# Reading a nanobody interface with a DCL family protein

The target is a DCL family protein from Alphaproteobacteria: MGKSRKIKIKTRTFENAGDATAFFKEILNRYEIGKRLTQEDSADLMALLERHDERDEKIGSGVAGFIVDAPPEDAPPFSTRCFWIVQNSGNIVDFSYKHCLERKPSD

The starting binder is a nanobody of 117 residues: EVQLVESGGGLVQPGGSLTLSCAASGFIFEGLILAWYRQAPGKKRELVAYIFDDGVTAYMKSVKGRFTISRDNAKNSVYLQMNSLRAEDTAVYYCAARDTDLGLEYWGQGTLVTVSS

Predicted starting complex, target first:
């Protein structure tokens, strides 16, 4: 069942979850490990984070920036890259863009 | 000719402290992003801390408040002060330096930290 659902975030609308997944995967893959994301890419990630059910914990004291690095030790196998949030507090926490794109009641 | 050399590892009791140092030769740290990673036996290498070229620092939650990363660009060195050490901090610690404008990445050979009672 390939039932289409639009994914709407503050910065973009995607016609289906597959298009949204491809979009964020492309962002993930274009950065060198440890590189801070551009302002433009960070805006798209901020908009995506609004969909995360633990948004407040992920943002914490505020977002100073995003980076791409290896996933945490407990990450699923096959994953070699993930997004990380640098919080204003100085904490760094990971988040899953795929988790942000999971079906929500509001879809 | 280009090297990163870590030092300062060793055996320490839980609750103890160590300072790791990493010095560069053949290139200059100024303008680069510096980081410490660690790899425990049987585990994947994991991020510990960053210090960016503008001086902003970032830490994994498990080490925040116990570890401090700092840099001394004049000495071409980056440091990791580790306090309140725990058994789970046992790992080989690696420093890394990245020039993201040029896509260059340098790694040290690692220094072993063992936290054991």
């Amino acid at each position: 069942m390939g039932k289409s659902r639009k994914i709407k975030i503050k910065t973009r609308t995607f016609e289906n979850a597959g298009d949204a997944t491809a979009f964020f995967k492309e962002i993930l893959n274009r950065y060198e490990i440890g590189k801070r994301l551009t302002q433009e890419d960070s805006a798209d990630l901020m908009a995506l984070l609004e969909r995360h059910d633990e948004r407040d914990e992920k943002i914490g004291s505020g977002v100073a920036g995003f980076i791409v690095d290896a996933p945490p030790e407990d990450a699923p196998p096959f994953s070699t890259r993930c997004f990380w949030i640098v919080q204003n507090s100085g904490n760094i926490v990971d988040f899953s863009y795929k988790h942000c794109l999971e079906r929500k009641p509001s879809d | 000719e280009v090297q990163l050399v870590e030092s300062g590892g060793g055996l320490v009791q839980p609750g103890g402290s160590l300072t790791l140092s990493c010095a560069a030769s053949g290139f200059i740290f100024e303008g680069l992003i510096l980081a410490w990673y660690r790899q425990a036996p049987g585990k994947k290498r994991e991020l510990v801390a960053y210090i960016f070229d503008d001086g902003v620092t970032a830490y994994m939650k498990s080490v925040k408040g116990r570890f401090t990363i700092s840099r001394d660009n004049a000495k071409n060195s980056v440091y990791l002060q580790m306090n309140s050490l725990r058994a789970e901090d046992t790992a080989v610690y690696y420093c890394a330096a990245r020039d993201t404008d040029l896509g260059l990445e340098y790694w040290g050979q690692g220094t072993l930290v063992t936290v054991s009672s």

The site on the target combines strands and loops. The strands supply I67, V68, D69, W84, V86, G90, N91 and I92, while the loops supply E32 through R36, E73, A75, P76, P77 and S89.

All structures here are modeled, and every effect on binding is a prediction rather than a measurement. Numbering runs sequentially along each chain, without an antibody scheme. Each step is compared with the parent sequence, meaning the best design so far.

## Across the three binding loops

Problem 1. Binder R98 lies in CDR3, the third binding loop. Its contacts are unknown because the starting design cannot be placed reliably on the target. Is R98→F a neutral change as far as binding goes?

Solution. No, it is predicted to be detrimental. The variant has no reliable placement either, so contacts cannot explain the loss. The parent sequence stays.

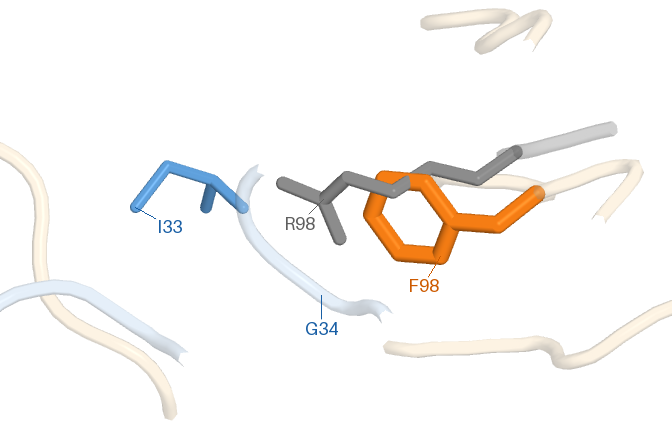
R98→F near target I33 and G34, with the old side chain in gray, the new one in orange and target residues in blue. Only one of the repeated predictions is pictured each time, with dashes for its possible hydrogen bonds; the text goes by what most predictions agree on, which may be fewer bonds.

Problem 2. Binder E30 is in CDR1 and T57 is in CDR2, neither with known contacts. Is E30→S + T57→M a good idea or a bad idea for binding?

Solution. A good idea: predicted affinity rises sharply, and this becomes the parent sequence. The binder now takes a defined position, with M57 grazing target G90 and S30 making no lasting contact. Removing a negative charge or reshaping CDR2 might help, but neither change can be credited alone.

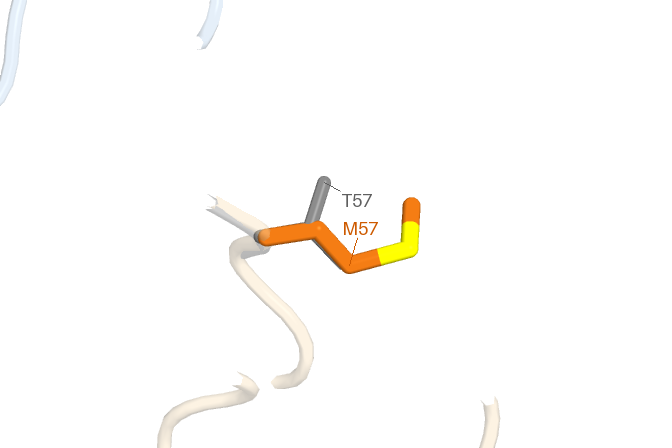
T57→M, with no target residue close enough to be drawn.

Problem 3. Binder M57 grazes target G90, and binder E105 in CDR3 brushes target I33. Does M57→Y + E105→I leave binding unchanged?

Solution. No, predicted binding goes far down, and the pair is dropped. The model loses its clear binding position. The bulky ring, the lost charge or both could be responsible.

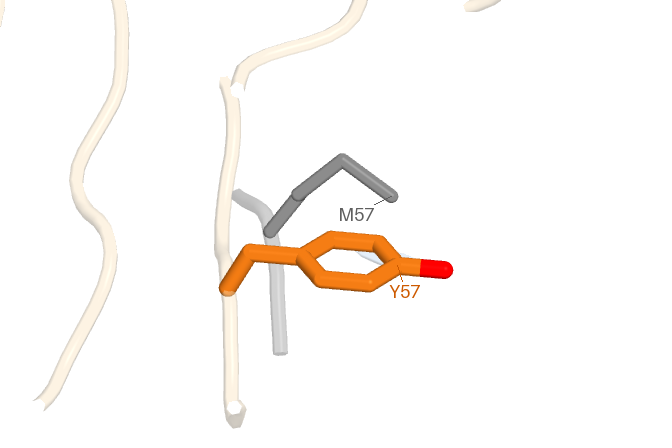
M57→Y, with no target residue near enough to show.

Problem 4. Binder F29 in CDR1 has no persistent contact with the target. What does F29→I do to affinity?

Solution. It raises predicted affinity, and I29 joins the parent sequence. Isoleucine makes no lasting target contact either, so the contacts do not explain the gain. An indirect effect on the shape of CDR1 is possible.

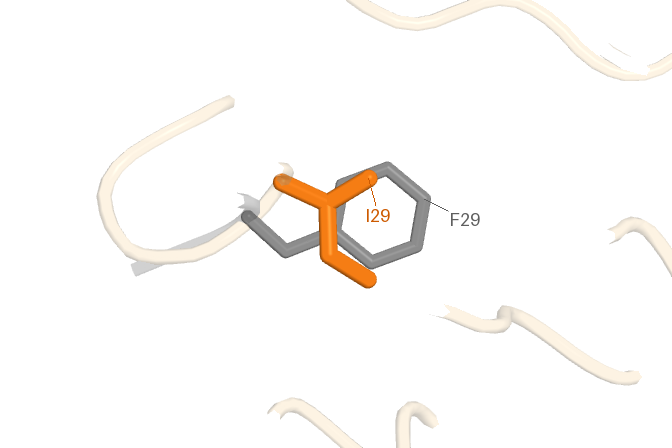
F29→I, with no target residue within drawing range.

## Facing the target's E32–R36 loop

Problem 5. In the binder's CDR3, R98 rests against target I33 and G103 just reaches target E32. Is R98→H + G103→D neutral for binding?

Solution. No, it is predicted to be highly detrimental and is set aside. No dependable complex emerges. Aspartate may repel target E32, and histidine lacks the reach and steady charge of arginine, but these effects cannot be separated here.

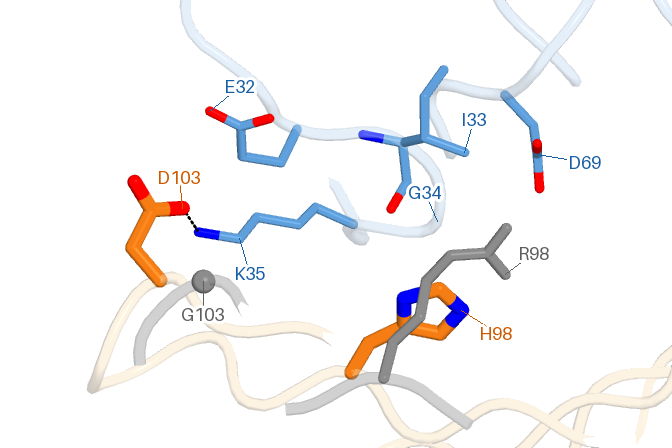
R98→H + G103→D with target E32, I33, G34, K35 and D69.

Problem 6. Binder T100 in CDR3 lies against target E32 and K35. Is T100→N a good idea or a bad idea?

Solution. A bad idea: predicted binding drops steeply, so T100 stays. N100 leans on target R36 and hydrogen-bonds to its backbone. Binder R98 gains a hydrogen bond to the target I33 backbone and contact with G34, and the binder D99 backbone bonds to target K35. Meanwhile binder K44 loses its bond to the target A75 backbone. The added hydrogen bonds do not account for a loss, though the rearrangement suggests that threonine holds CDR3 in a more suitable shape.

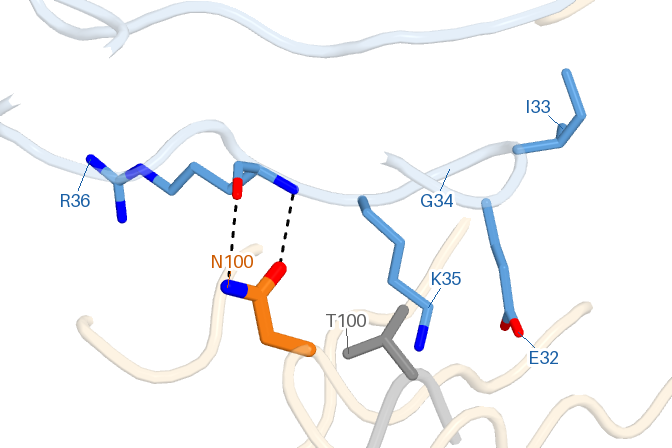
T100→N beside target residues E32 through R36.

Problem 7. The binder's own I33, in CDR1, lightly touches target G34 and K35. Does I33→V leave binding unchanged?

Solution. No, predicted binding goes up, and V33 enters the parent sequence. Valine brushes only target G34. Binder T100 trades its contact with target E32 for one with G34, and binder D101 gains a salt bridge to target K35. The smaller side chain may give CDR3 room to settle against this loop.

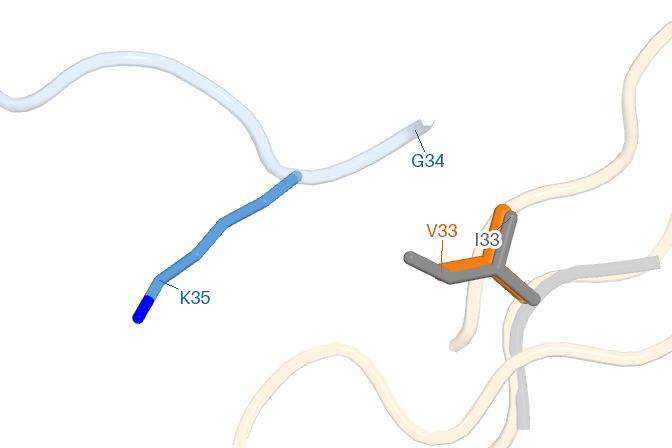
Binder I33→V beside target G34 and K35.

## CDR2 and the target's strands

Problem 8. In the binder's CDR2, D54 forms a salt bridge with target R36, and Y59 makes backbone-to-backbone hydrogen bonds with target G90 and I92. What does D54→P + Y59→H do to affinity?

Solution. It greatly reduces predicted affinity and is not kept. The binder's placement becomes uncertain. Proline cannot form the salt bridge and restricts the backbone, while histidine may support the backbone pairing less well. Either could contribute.

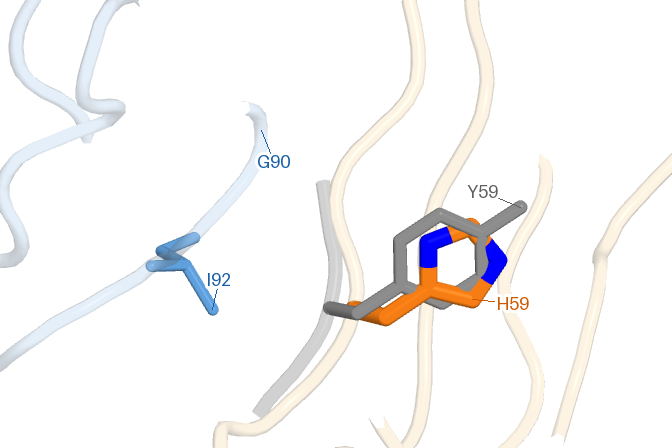
Y59→H near target G90 and I92, with the variant laid onto the earlier design's pose.

Problem 9. Binder A58 sits against target I92, and binder G103 skims target E32. Is A58→L + G103→D neutral for binding?

Solution. No, the prediction is strongly unfavorable, and the parent sequence stands. The variant finds no convincing position. Leucine may crowd target I92, but G103→D also appears in the losing pair of step 5, so the blame cannot be assigned.

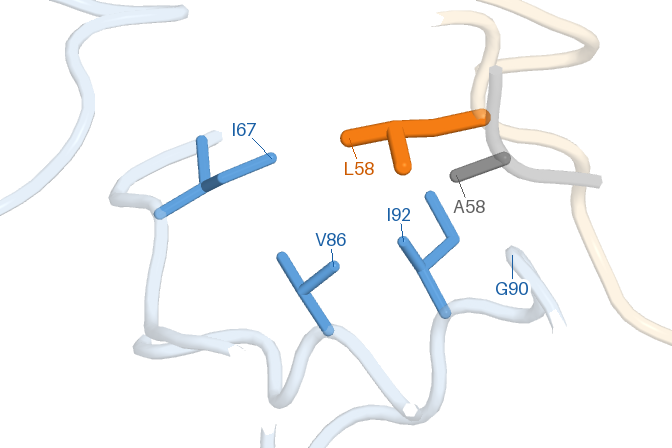
A58→L among target I67, V86, G90 and I92.

## CDR3 side chains at the loop

Problem 10. Binder T100 now nestles against target G34 and K35. Is T100→R a good idea or a bad idea?

Solution. A bad idea: expected binding falls sharply, and the change is discarded. The modeled complex is no longer reliable. A long positive side chain probably fits poorly beside target K35, and together with the asparagine result this suggests a preference for compact, branched threonine.

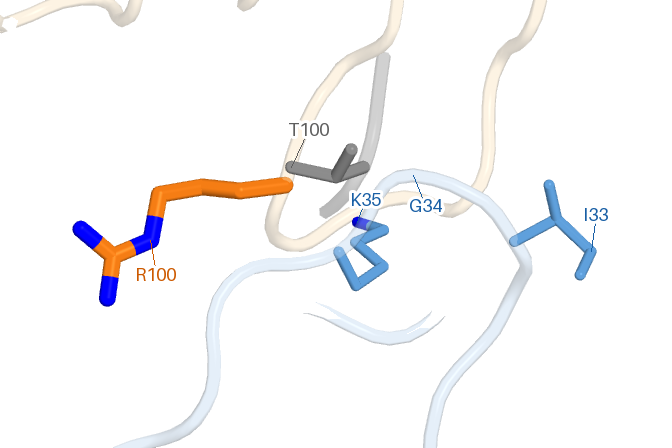
T100→R with target I33, G34 and K35.

Problem 11. Binder R98 lies along target I33. Does R98→L leave binding unchanged?

Solution. No, predicted binding goes down, so arginine remains. Leucine still rests on target I33, which suggests that arginine offers more than nonpolar contact, perhaps its reach or its positive charge.

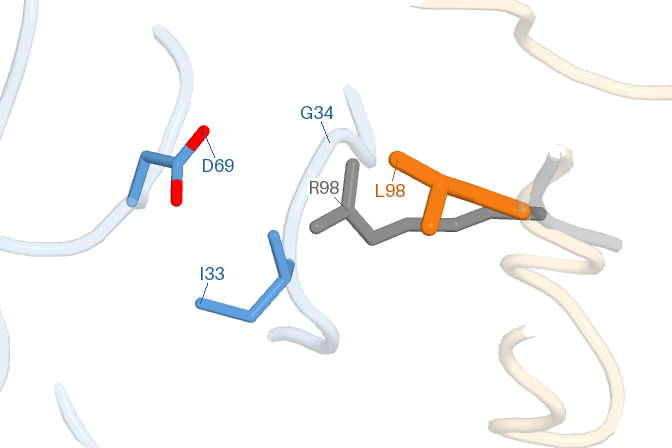
R98→L with target I33, G34 and D69.

Problem 12. Consider the same contact between binder R98 and target I33. What does R98→D do to affinity?

Solution. It reduces predicted affinity severely and is rejected. No clear docking position survives. Aspartate is short and reverses the charge at a site containing target E32 and D69. It plausibly gives up both packing and favorable charge, whereas leucine keeps the packing.

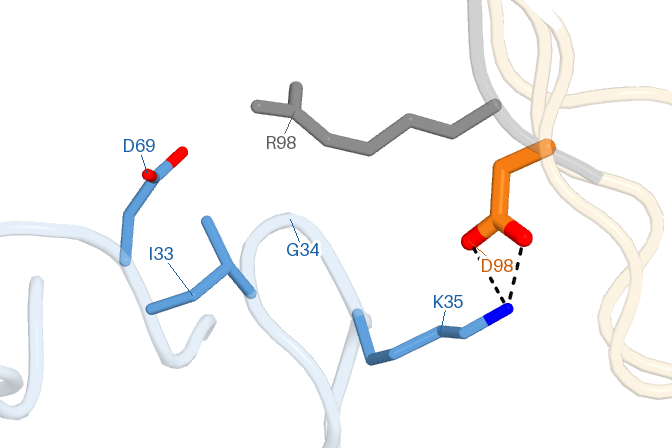
R98→D with target I33, G34, K35 and D69.

## Spanning strands and loop

Problem 13. Binder A58 contacts target I92, and binder R98 contacts target I33. Is A58→V + R98→Y neutral for binding?

Solution. No, it is computed to be very detrimental and is not adopted. The binder cannot be placed with confidence. Losing arginine is unfavorable in steps 1, 11 and 12, so crowding by valine is possible but unproven.

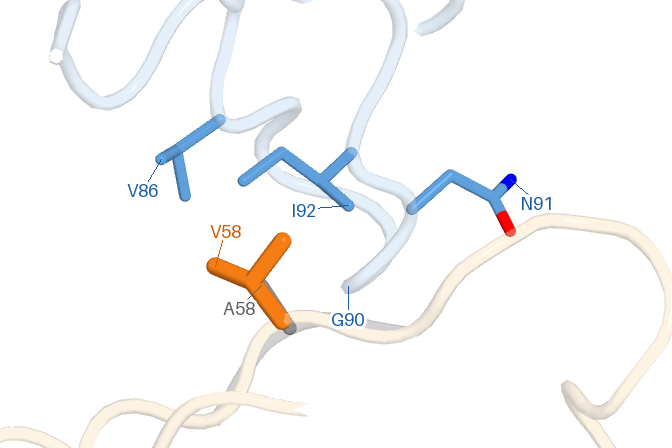
A58→V near target V86, G90, N91 and I92, with the variant laid onto the earlier design's pose.

Problem 14. Binder V56 in CDR2 makes glancing contact with target R36 and V86, as binder G103 does with target E32. Is V56→D + G103→D a good idea or a bad idea?

Solution. A bad idea: predicted binding drops a long way, and neither change is kept. The placement is again unreliable. Although D56 could in principle pair with target R36, it may put a charge against nonpolar V86. G103→D could also account for the loss.

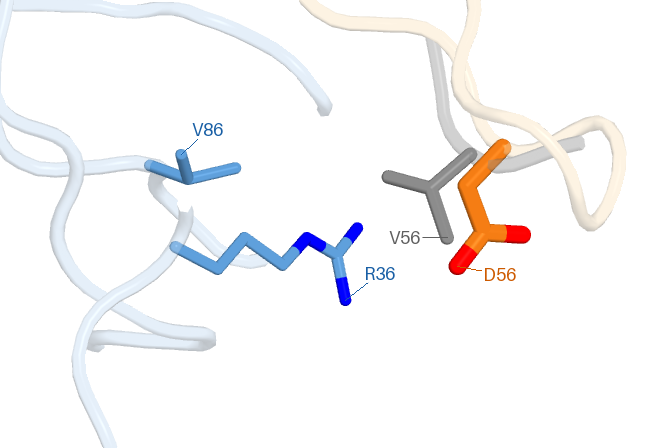
V56→D near target R36 and V86.

Problem 15. Binder Y59 pairs its backbone with target G90 and I92, and binder G103 is at the fringe of target E32. Does Y59→N + G103→N leave binding unchanged?

Solution. No, predicted binding goes down steeply, and the parent sequence holds. Both asparagines retain the old contacts. However, binder K64 loses its hydrogen bond to the target S89 backbone and shifts from G90 to N91, while binder T100 loses its packing against target G34. Tyrosine's ring or glycine's flexibility may help position these neighbors.

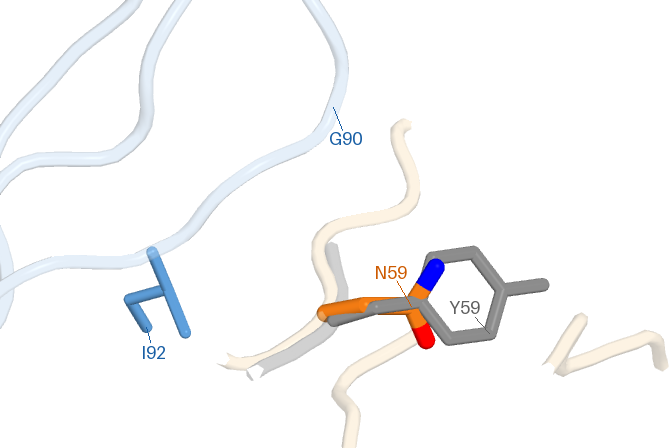
Y59→N beside target G90 and I92.

Problem 16. Binder Y50 in CDR2 presses on target G34 and I67 and hydrogen-bonds to D69. Binder Y59 has its backbone bonds to target G90 and I92. What does Y50→P + Y59→R do to affinity?

Solution. It greatly reduces predicted affinity, and both tyrosines stay. R59 keeps the backbone pairing, lies against target G90, and adds hydrogen bonds to N91 and the backbones of S89 and G90. Binder K44 bonds to the backbones of target P76 and S79, and binder E46 meets target E73.

P50, however, has no sustained contact, and binder F52, A58 and M60 lose their packing against target V86, I92 and W84, respectively. The new polar contacts probably cannot repay the loss of Y50's interactions and this hydrophobic packing, though neither change is tested alone.

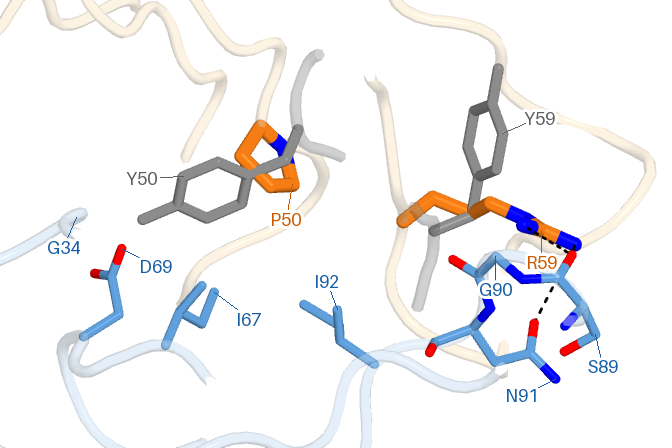
Y50→P + Y59→R with target G34, I67, D69 and S89 through I92.

## The assembled interface

The best design overall carries F29→I + E30→S + I33→V + T57→M. It is predicted to bind far better than the start and has a confidently modeled interface.

Its sequence is: EVQLVESGGGLVQPGGSLTLSCAASGFIISGLVLAWYRQAPGKKRELVAYIFDDGVMAYMKSVKGRFTISRDNAKNSVYLQMNSLRAEDTAVYYCAARDTDLGLEYWGQGTLVTVSS

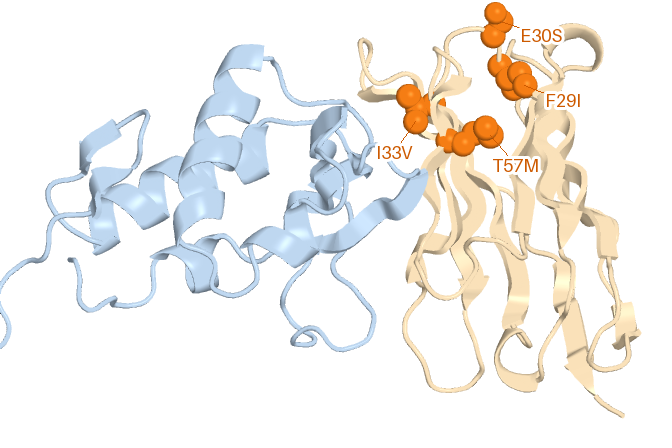
The whole final complex, with the target in pale blue, the binder in pale orange and side chains that differ from the start as orange spheres.

On the target's strands, the predictions favor aromatic and nonpolar side chains. Binder Y50 and F52 cover target I67, with F52 also reaching V86 and R36. Binder L47, A58 and M60 gather around target I92, with M60 also on W84. Polar contacts frame this patch: binder Y37 and Y50 hydrogen-bond to target D69, the binder Y59 backbone pairs with target G90 and I92, and binder K64 bonds to the target S89 backbone.

At the target's loops, the favored design pairs acidic binder D54 and D101 with target R36 and K35, and sets binder K43 and K44 against target E73. The predictions prefer long, positive R98 against target I33 and compact T100 against target G34 and K35. They also favor binder residues that touch the target little or not at all: isoleucine at 29, valine at 33, and S30 with M57 as a pair.

The predictions argue against replacing binder R98 or T100. On the less direct evidence of paired changes, they also discourage enlarging A58, replacing Y59 or G103, adding a negative charge at 56, and putting proline at 50 or 54. Extra hydrogen bonds alone are a poor guide to predicted affinity here, since designs that gain them while disturbing the existing packing fare much worse.